# Minibinder variants against an iron-molybdenum cofactor biosynthesis domain protein

The target is dinitrogenase iron-molybdenum cofactor biosynthesis domain-containing protein.

Target sequence: MKITFASTDGVHINDHFGWCKCFYMYELQDDAFVFVKALDSSQEIIEEVDKLTYKIESLQDTNILCASHIGPRASLMVKGSGIFVLQASSENEPIASLLEKLLTLKNTNPPLWMQRFLHAPSSYNCR

Starting binder sequence: SKEKIEKIEKELKKKKEKYKDDPNFATEGEFLGMKYPFPDYDKYKDDEEVLDFIEYFWSFILSQ

The two are predicted to dock like this:
């Protein structure tokens, strides 16, 4: 399960989805989270829909997007790509803090929206 | 936080009333001592209003 953060410093959930220059991708494993990569999203694009399309393409195989701010059009487009959106309550929330909560949720009582992103045991549910 | 909790309770009541006759929506769950609906995500994946509620609710819960 891949979680991606809009961040200016790679530490806090402090950036706006539509304006961020970099995303930070993590993966939840059985009992830990690991950093996967930083994702470049720094291309400047004037047309709003083209910019948002580029931002969404920058997310690659992300399941969950976390940002401090996301506009209603951007939220609709991200949701339409099958990505679950979490909005941080403040710009001071640490990435690690949210990852620990998501890891706990996954291991104790994963909600239905999260279960779709978890690995299926032996049967394909694709298609 | 009190105002956000009140807003969530209001939205939860609206969703329960809107879908009260749908057996797949009103499955209650509990996390951090709060009760919440467990809508079947596959059934409602194209329902923007349900998805917005789920995302808003979980953004609040996880910020606690």
């Amino acid at each position: 399960m891949k979680i991606t953060f809009a961040s200016t410093d790679g530490v806090h959930i402090n950036d706006h989805f539509g304006w961020c220059k970099c995303f930070y991708m993590y993966e939840l494993q059985d009992d830990a989270f690991v950093f996967v990569k930083a994702l470049d999203s720094s291309q400047e694009i004037i047309e709003e829909v083209d910019k948002l399309t580029y931002k969404i393409e920058s997310l690659q195989d992300t399941n969950i997007l976390c940002a401090s701010h996301i506009g209603p059009r951007a939220s609709l487009m991200v949701k339409g790509s099958g990505i679950f959106v979490l909005q941080a309550s403040s710009e001071n929330e640490p990435i690690a803090s949210l990852l620990e909560k998501l890891l706990t949720l996954k291991n104790t009582n994963p909600p239905l929206w999260m279960q779709r992103f978890l690995h299926a045991p032996s049967s394909y549910n694709c298609r | 936080s009190k105002e956000k909790i009140e807003k969530i309770e209001k939205e939860l009541k609206k969703k329960k009333e809107k879908y009260k006759d749908d057996p797949n929506f009103a499955t209650e769950g509990e996390f951090l001592g709060m009760k919440y609906p467990f809508p079947d995500y596959d059934k409602y994946k194209d329902d923007e209003e349900v998805l917005d509620f789920i995302e808003y609710f979980w953004s609040f819960i996880l910020s606690q």

Every structure and binding outcome here comes from a computed prediction, not a measurement.

## Variant 1: D52E and L62K

The D52E/L62K variant is predicted to lose affinity relative to the starting design, the first baseline. On the binder's second helix, D52 forms a salt bridge with target K79, and L62 rests against target L86, L98 and L102. The variant has no reliable pose. Glutamate preserves the negative charge, whereas lysine brings charge into a hydrophobic patch, making L62K the likelier culprit, though neither swap is isolated.

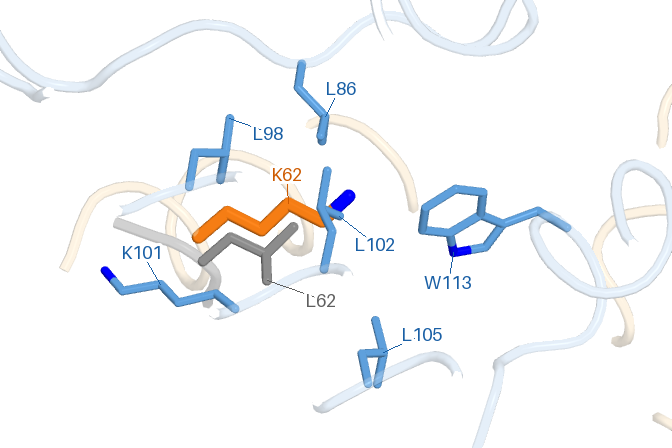
L62K overlaid on the earlier pose, with the old side chain gray, the new one orange, and target residues including L86, L98 and L102 blue. Only one of the repeated predictions is pictured each time, with dashes for its possible hydrogen bonds; the discussion ignores those that don't recur across predictions.

## Variant 2: F38N and D40N

The predicted effect of F38N with D40N is unfavorable for binding. Binder F38, on the second strand, lies against target P111, while loop residue D40 only grazes target L112. An aromatic ring and a negative charge disappear together, and without a dependable model of the new complex, the cause stays open.

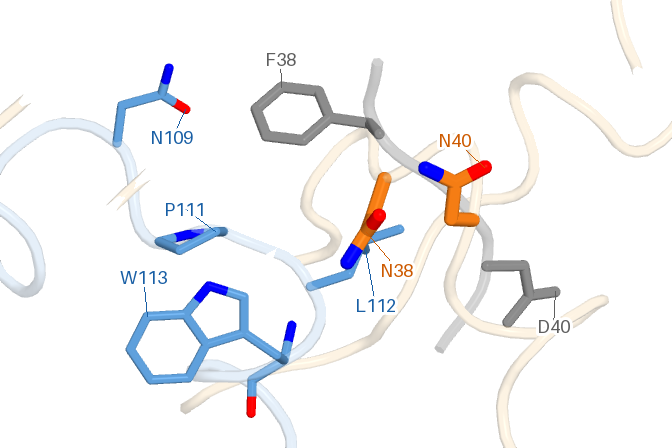
F38N and D40N overlaid on the earlier pose, beside target N109, P111, L112 and W113.

## Variant 3: S59K

Under S59K, interaction with the target is expected to be disfavored. Binder S59, on the second helix, hydrogen-bonds to the backbone of target Q87. The lysine variant cannot be placed with confidence. A small hydroxyl side chain plausibly suits this close approach to the backbone better than a long, charged one.

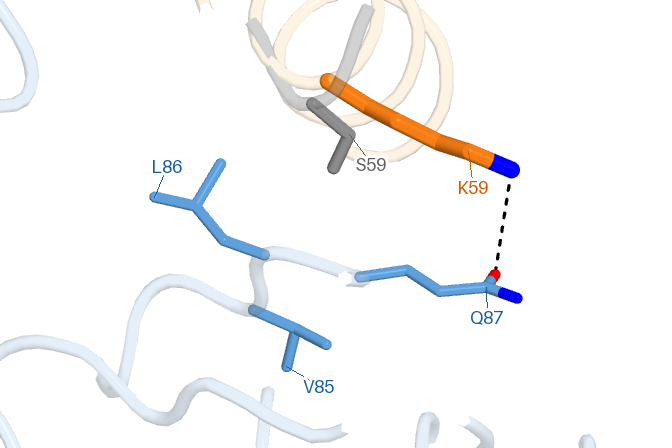
S59K beside target V85, L86 and Q87.

## Variant 4: F38N and F57I

Following F38N and F57I, the binder is predicted to bind more strongly. Binder N38 keeps the contact with target P111, reaches target L112 and hydrogen-bonds to its backbone. Nearby, binder Y36 settles against P111. Position 57, on the binder's second helix, makes no lasting target contact with either side chain.

F38N also appears in variant 2, so the accompanying swap seems to matter: D40N may hurt, F57I may help, or both. F38N and F57I enter the baseline.

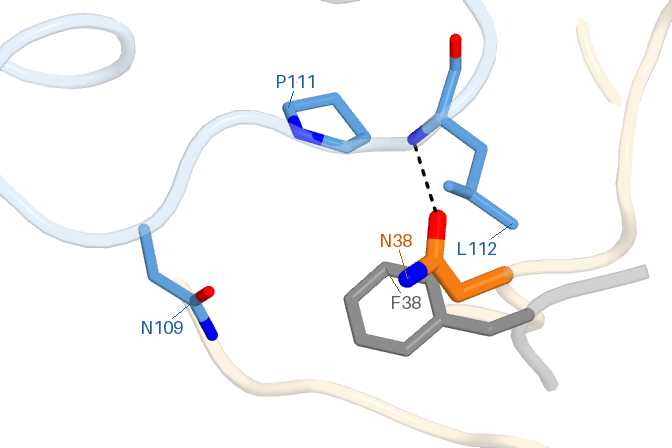
F38N beside target N109, P111 and L112.

## Variant 5: K15L

K15L leaves the binder likely on par with the baseline in modelled affinity. Neither lysine nor leucine at this position on the first helix holds a target contact, which fits the neutral result. The swap is not kept.

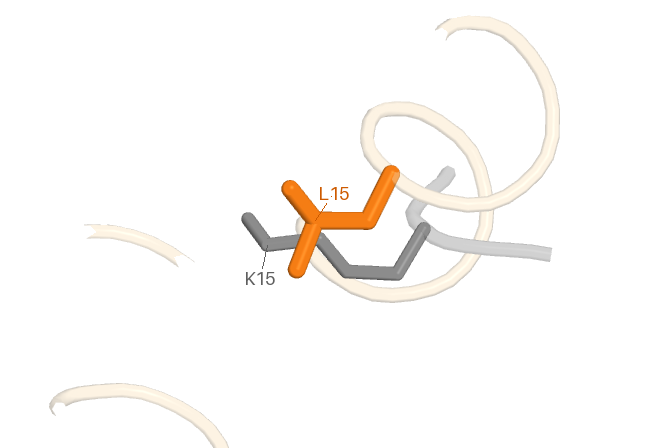
K15L, with no target residue near enough to draw.

## Variant 6: L62M and S63A

Following L62M and S63A, the complex shows severely impaired binding in the prediction. Binder L62 sits in the target's leucine patch, and S63 hydrogen-bonds to the backbone of target S89. No trustworthy pose emerges. Alanine lacks the hydroxyl for that bond, and flexible methionine may fill the patch less well than branched leucine, so either could contribute.

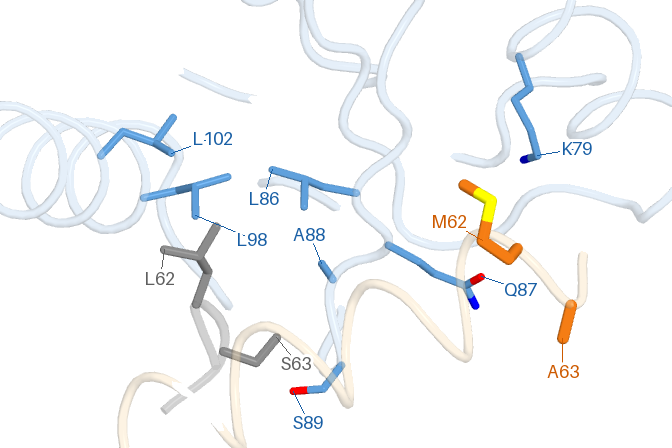
L62M and S63A overlaid on the earlier pose, near target L86, S89, L98 and L102.

## Variant 7: Y36Q and E55F

The Y36Q/E55F variant is predicted to lose much of its affinity. Binder Y36 touches target P111 and hydrogen-bonds to the backbone of target N109. E55, on the binder's second helix, pairs with target K79, lies against target F84 and V85, and bonds to the V85 backbone. The new arrangement is uncertain, but phenylalanine cannot supply those polar interactions, and glutamine offers the proline no ring to lean on.

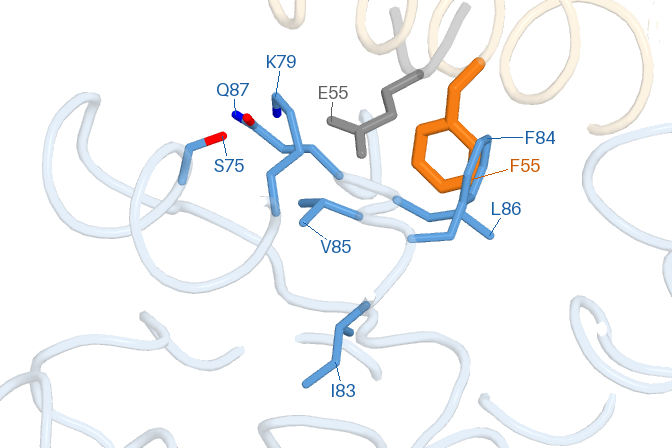
E55F overlaid on the earlier pose, near target K79, F84 and V85.

## Variant 8: N38L

The computed effect of N38L is strongly favorable for binding. Binder N38 contacts target P111 and L112, including a hydrogen bond to the L112 backbone, whereas L38 has no persistent target contact. Binder Y36 also stops resting on P111.

The contacts do not explain the gain. Leucine might support the binder's second strand better than asparagine, but that is only an inference. L38 joins I57 in the baseline.

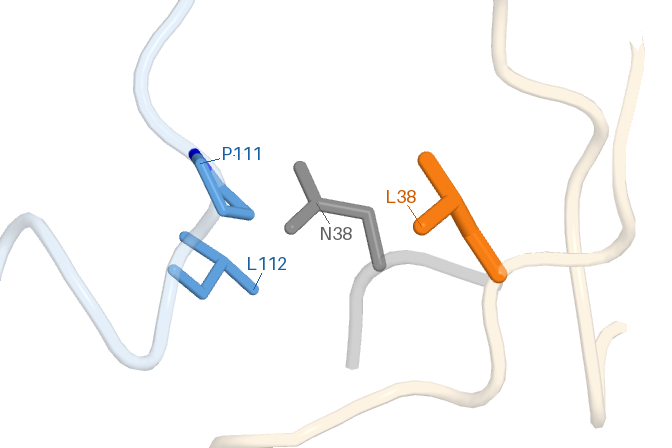
N38L beside target P111 and L112.

## Variant 9: Y41Q

Under Y41Q, interaction with the target is predicted to be heavily disfavored. Binder Y41 extends from a loop onto target L112, W113 and R116. Glutamine still reaches W113 and R116 but loses L112, which binder D40 now touches instead. This single swap suggests that the site needs the broad aromatic face of tyrosine, which a slimmer, polar side chain replaces poorly.

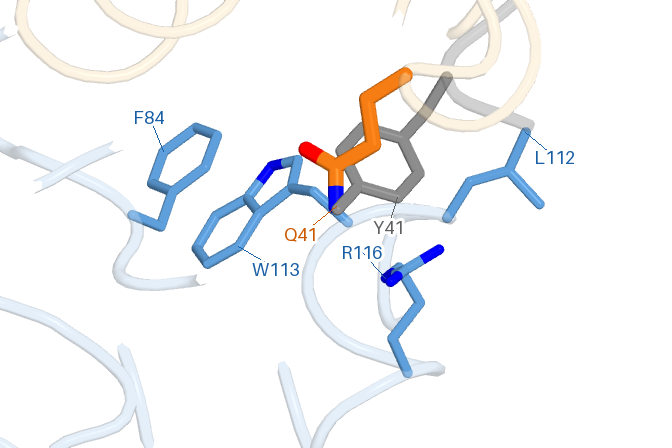
Y41Q beside target F84, L112, W113 and R116.

## Variant 10: I54F and S63R

Following I54F and S63R, the binder is expected to bind far more weakly. On its second helix, I54 meets target F84, while S63 in this baseline only brushes target S89, E93 and K101. Both replacements are larger: phenylalanine may crowd F84, and arginine brings positive charge near K101. With no credible pose, neither explanation can be singled out.

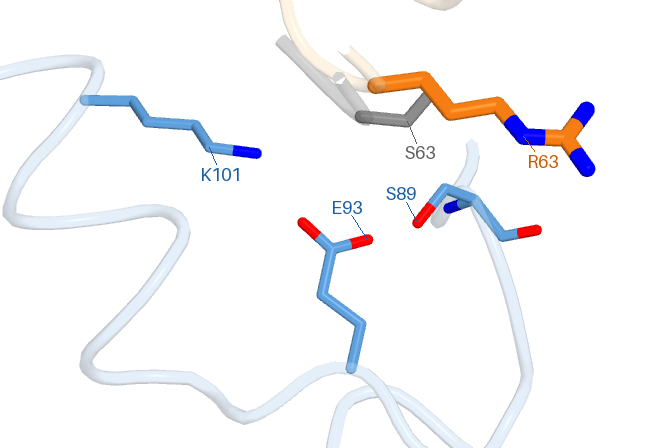
S63R beside target S89, E93 and K101.

## Variant 11: F31T and E48D

With F31T and E48D, modelled binding is likely much looser than the baseline's. Binder F31, on the first strand, covers target T104 and L105, and E48, on the second helix, touches target L76. The variant's placement is unresolved. Both swaps shorten a contacting side chain, so lost packing is a reasonable explanation, even though aspartate keeps the charge.

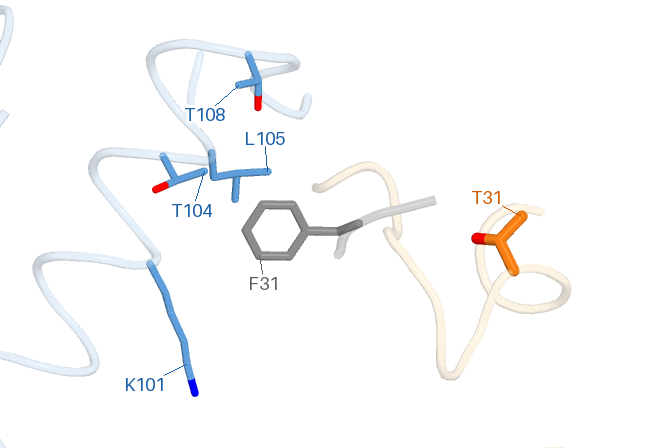
F31T overlaid on the earlier pose, near target K101, T104, L105 and T108.

## Variant 12: L51E and S59Y

Following L51E and S59Y, the complex shows greatly impaired computed binding. Binder L51, on the second helix, lies along target K79, and S59 bonds to the target Q87 backbone. Glutamate could in principle pair with the lysine, but no reliable pose supports that. It gives up nonpolar surface, while tyrosine, like lysine before it, may be too large for position 59.

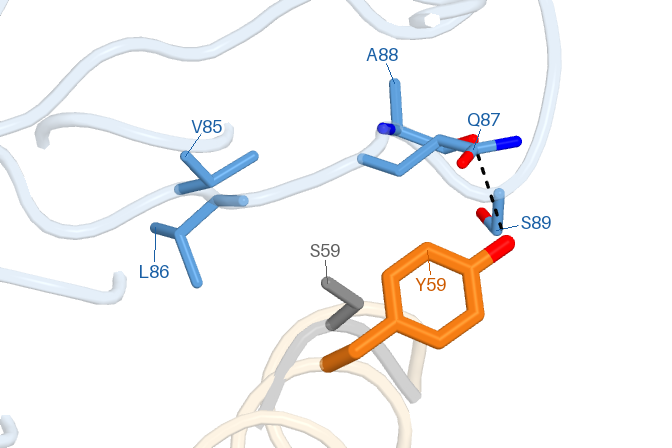
S59Y beside the target stretch from V85 to S89.

## Variant 13: K15L and P39I

The K15L/P39I variant is predicted to gain affinity. Neither binder position holds a target contact before or after, so direct contacts offer no explanation. K15L alone is neutral on an earlier baseline, which points toward P39I or the combination. Replacing proline may let the loop carrying binder Y41 settle more favorably. Both swaps enter the baseline.

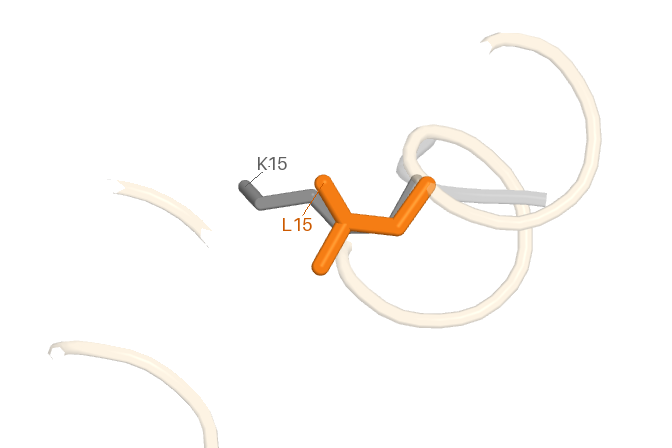
K15L, with no target residue within drawing range.

## Variant 14: E55K and W58L

The predicted effect of E55K with W58L is strongly unfavorable for binding. Binder W58, on the second helix, spans a hydrophobic surface formed by target F84, L105, P111 and W113, and leucine probably covers much less of it. E55K also replaces a salt-bridge partner of target K79 with a like charge. The variant finds no convincing pose, and either swap could be responsible.

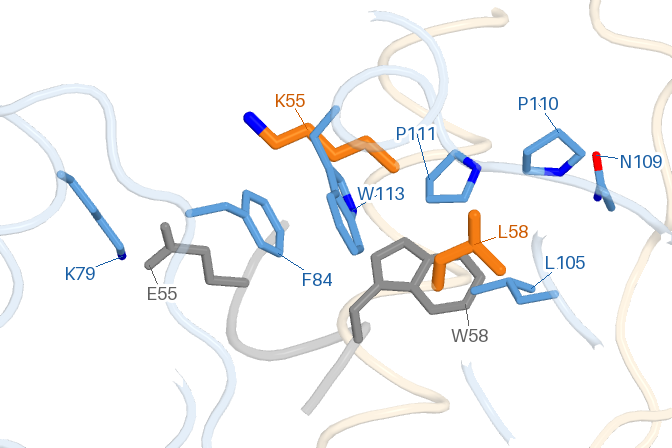
W58L and E55K near target K79, F84, L105, P111 and W113.

## Variant 15: Y41Q and L51I

Under Y41Q and L51I, interaction with the target is computed to be disfavored. In this baseline, binder Y41 contacts target F84, L112, W113 and R116, and hydrogen-bonds to R116. Glutamine retains only W113, and binder D40 again picks up L112. Binder I51 preserves the contact with target K79. Together with variant 9, this points to the missing tyrosine as the main cost.

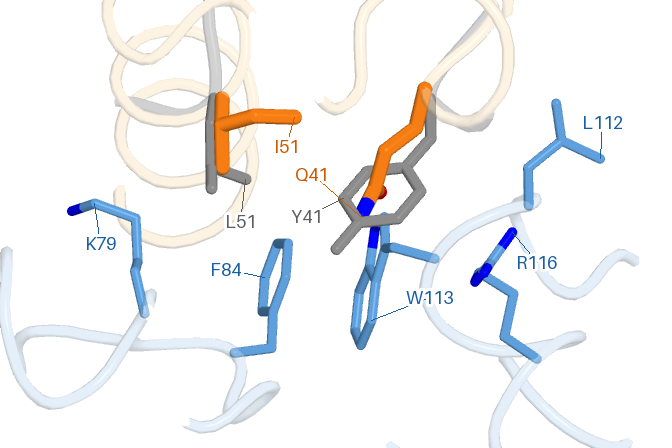
Y41Q and L51I near target K79, F84, L112, W113 and R116.

## Variant 16: E30L and L51D

Following E30L and L51D, the binder is predicted to bind much more weakly. Binder E30, on the first strand, has no stable target contact in this baseline, whereas L51 leans on target K79. The new complex cannot be modelled confidently. Both variants with an acid at position 51 fare poorly, hinting that nonpolar contact with the lysine's carbon chain matters, although each carries another swap.

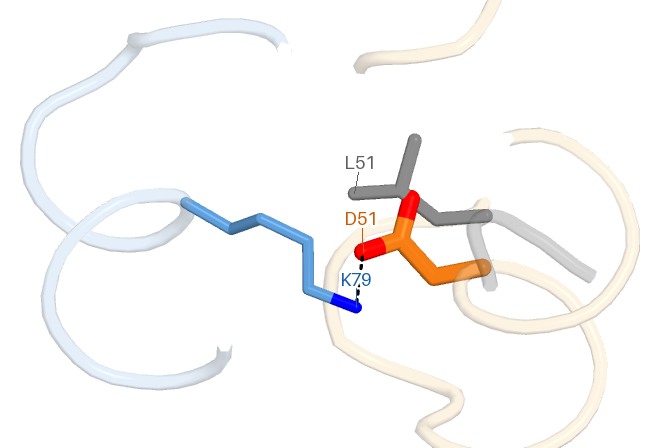
L51D beside target K79.

## Variant 17: E55M and Q64M

With E55M and Q64M, predicted affinity is likely level with the baseline's. Binder M55 keeps the packing against target K79, F84 and V85 but loses the salt bridge and backbone hydrogen bond. At the binder's end, position 64 loses its backbone hydrogen bond to target K101.

Binder E48 gains a salt bridge with K79, which may compensate alongside the preserved packing. A charge at position 55 therefore appears dispensable in this setting. The baseline stays unchanged.

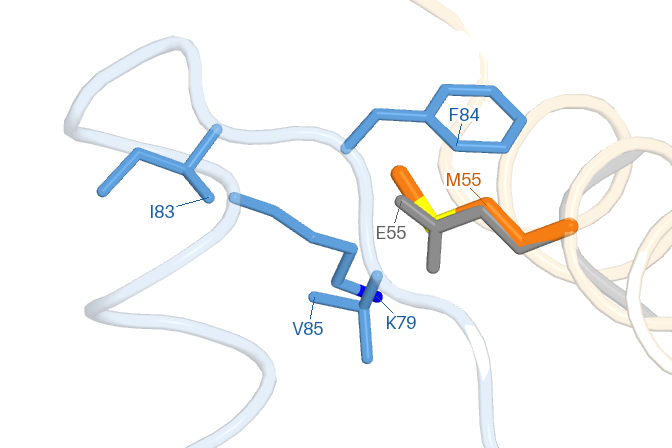
E55M beside target K79, I83, F84 and V85.

## Variant 18: W58Y and S59L

Following W58Y and S59L, the complex is expected to show sharply impaired binding. Tyrosine stays aromatic but offers less surface than binder W58 to target F84, L105, P111 and W113. Leucine cannot reproduce the hydrogen bond from binder S59 to the target Q87 backbone. Both are plausible costs, and no dependable pose separates them.

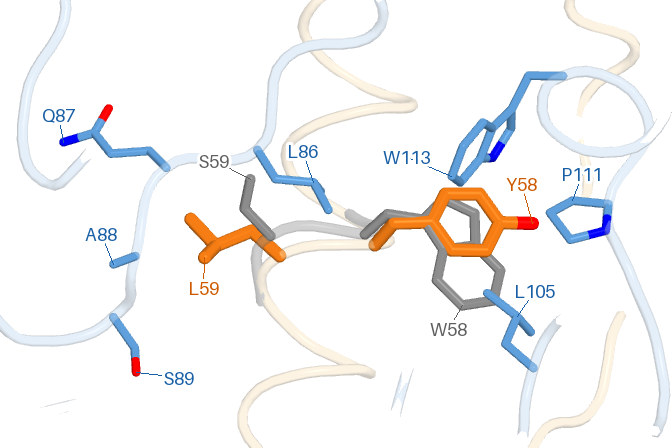
W58Y and S59L near target Q87, L105, P111 and W113.

## Variant 19: D52E and E55V

The D52E/E55V variant is predicted to lose affinity. Binder E52 only skims target K79, where D52 forms a salt bridge. Binder V55 keeps contact with target F84 but loses K79 and V85, and binder Y41 slips off target L112. Unlike variant 17, this one gives up packing and gains no replacement salt bridge, which may explain the difference. Valine also tends to suit helices poorly. Neither swap is kept.

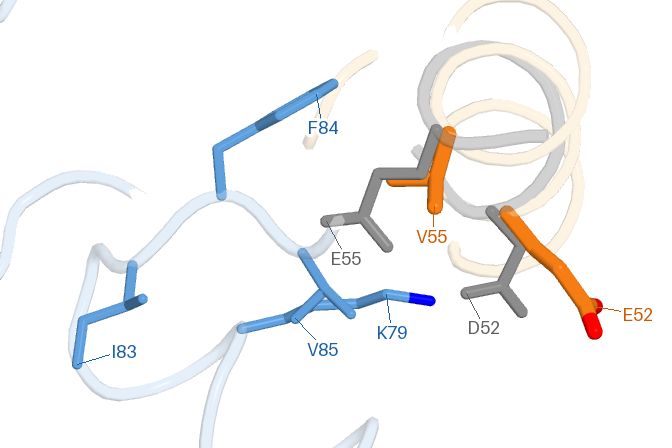
E55V and D52E near target K79, I83, F84 and V85.

## Final design: K15L, F38L, P39I and F57I

Variant 13 is the best overall, with a confidently modelled interface and far better predicted binding than the start.

Final binder sequence: SKEKIEKIEKELKKLKEKYKDDPNFATEGEFLGMKYPLIDYDKYKDDEEVLDFIEYIWSFILSQ

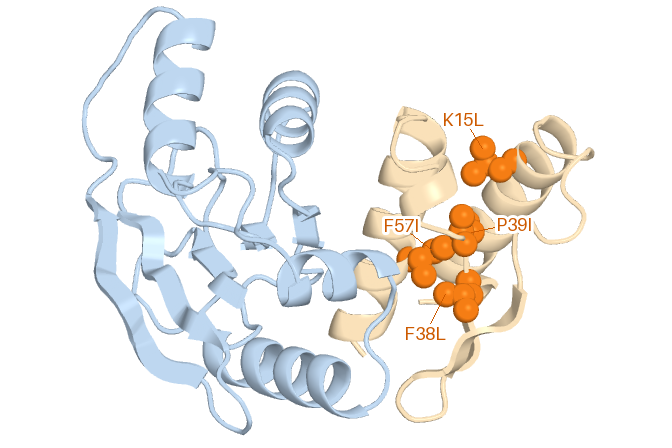
The whole final complex, with the target pale blue, the binder pale orange, and side chains that differ from the start as orange spheres.

## What this target wants from a binder

The predictions favor a helix that lays hydrophobic side chains across the target: binder I54 on target F84, the large ring of W58 across target F84, L105, P111 and W113, and L62 in the target's leucine patch. Aromatics outside the helix complete the surface, with binder F31 on target T104 and L105, and binder Y41 on target L112, W113 and R116.

Around target K79, the favored arrangement is a nonpolar residue at binder position 51, aspartate at 52, and a long, flexible side chain at 55, either glutamate or possibly methionine. Binder position 59 favors a small serine that can bond to the target backbone. Single swaps support the roles of Y41 and S59, while the others rest on paired swaps.

None of the retained swaps holds a target contact in the final model, so the predicted gains may come from how aliphatic residues, particularly L38, support the binder's shape. The predictions favor tuning such neighboring positions while avoiding smaller replacements for the interface aromatics, bulk at 54 or 59, acids at 51, and positive charge at 55 or 62.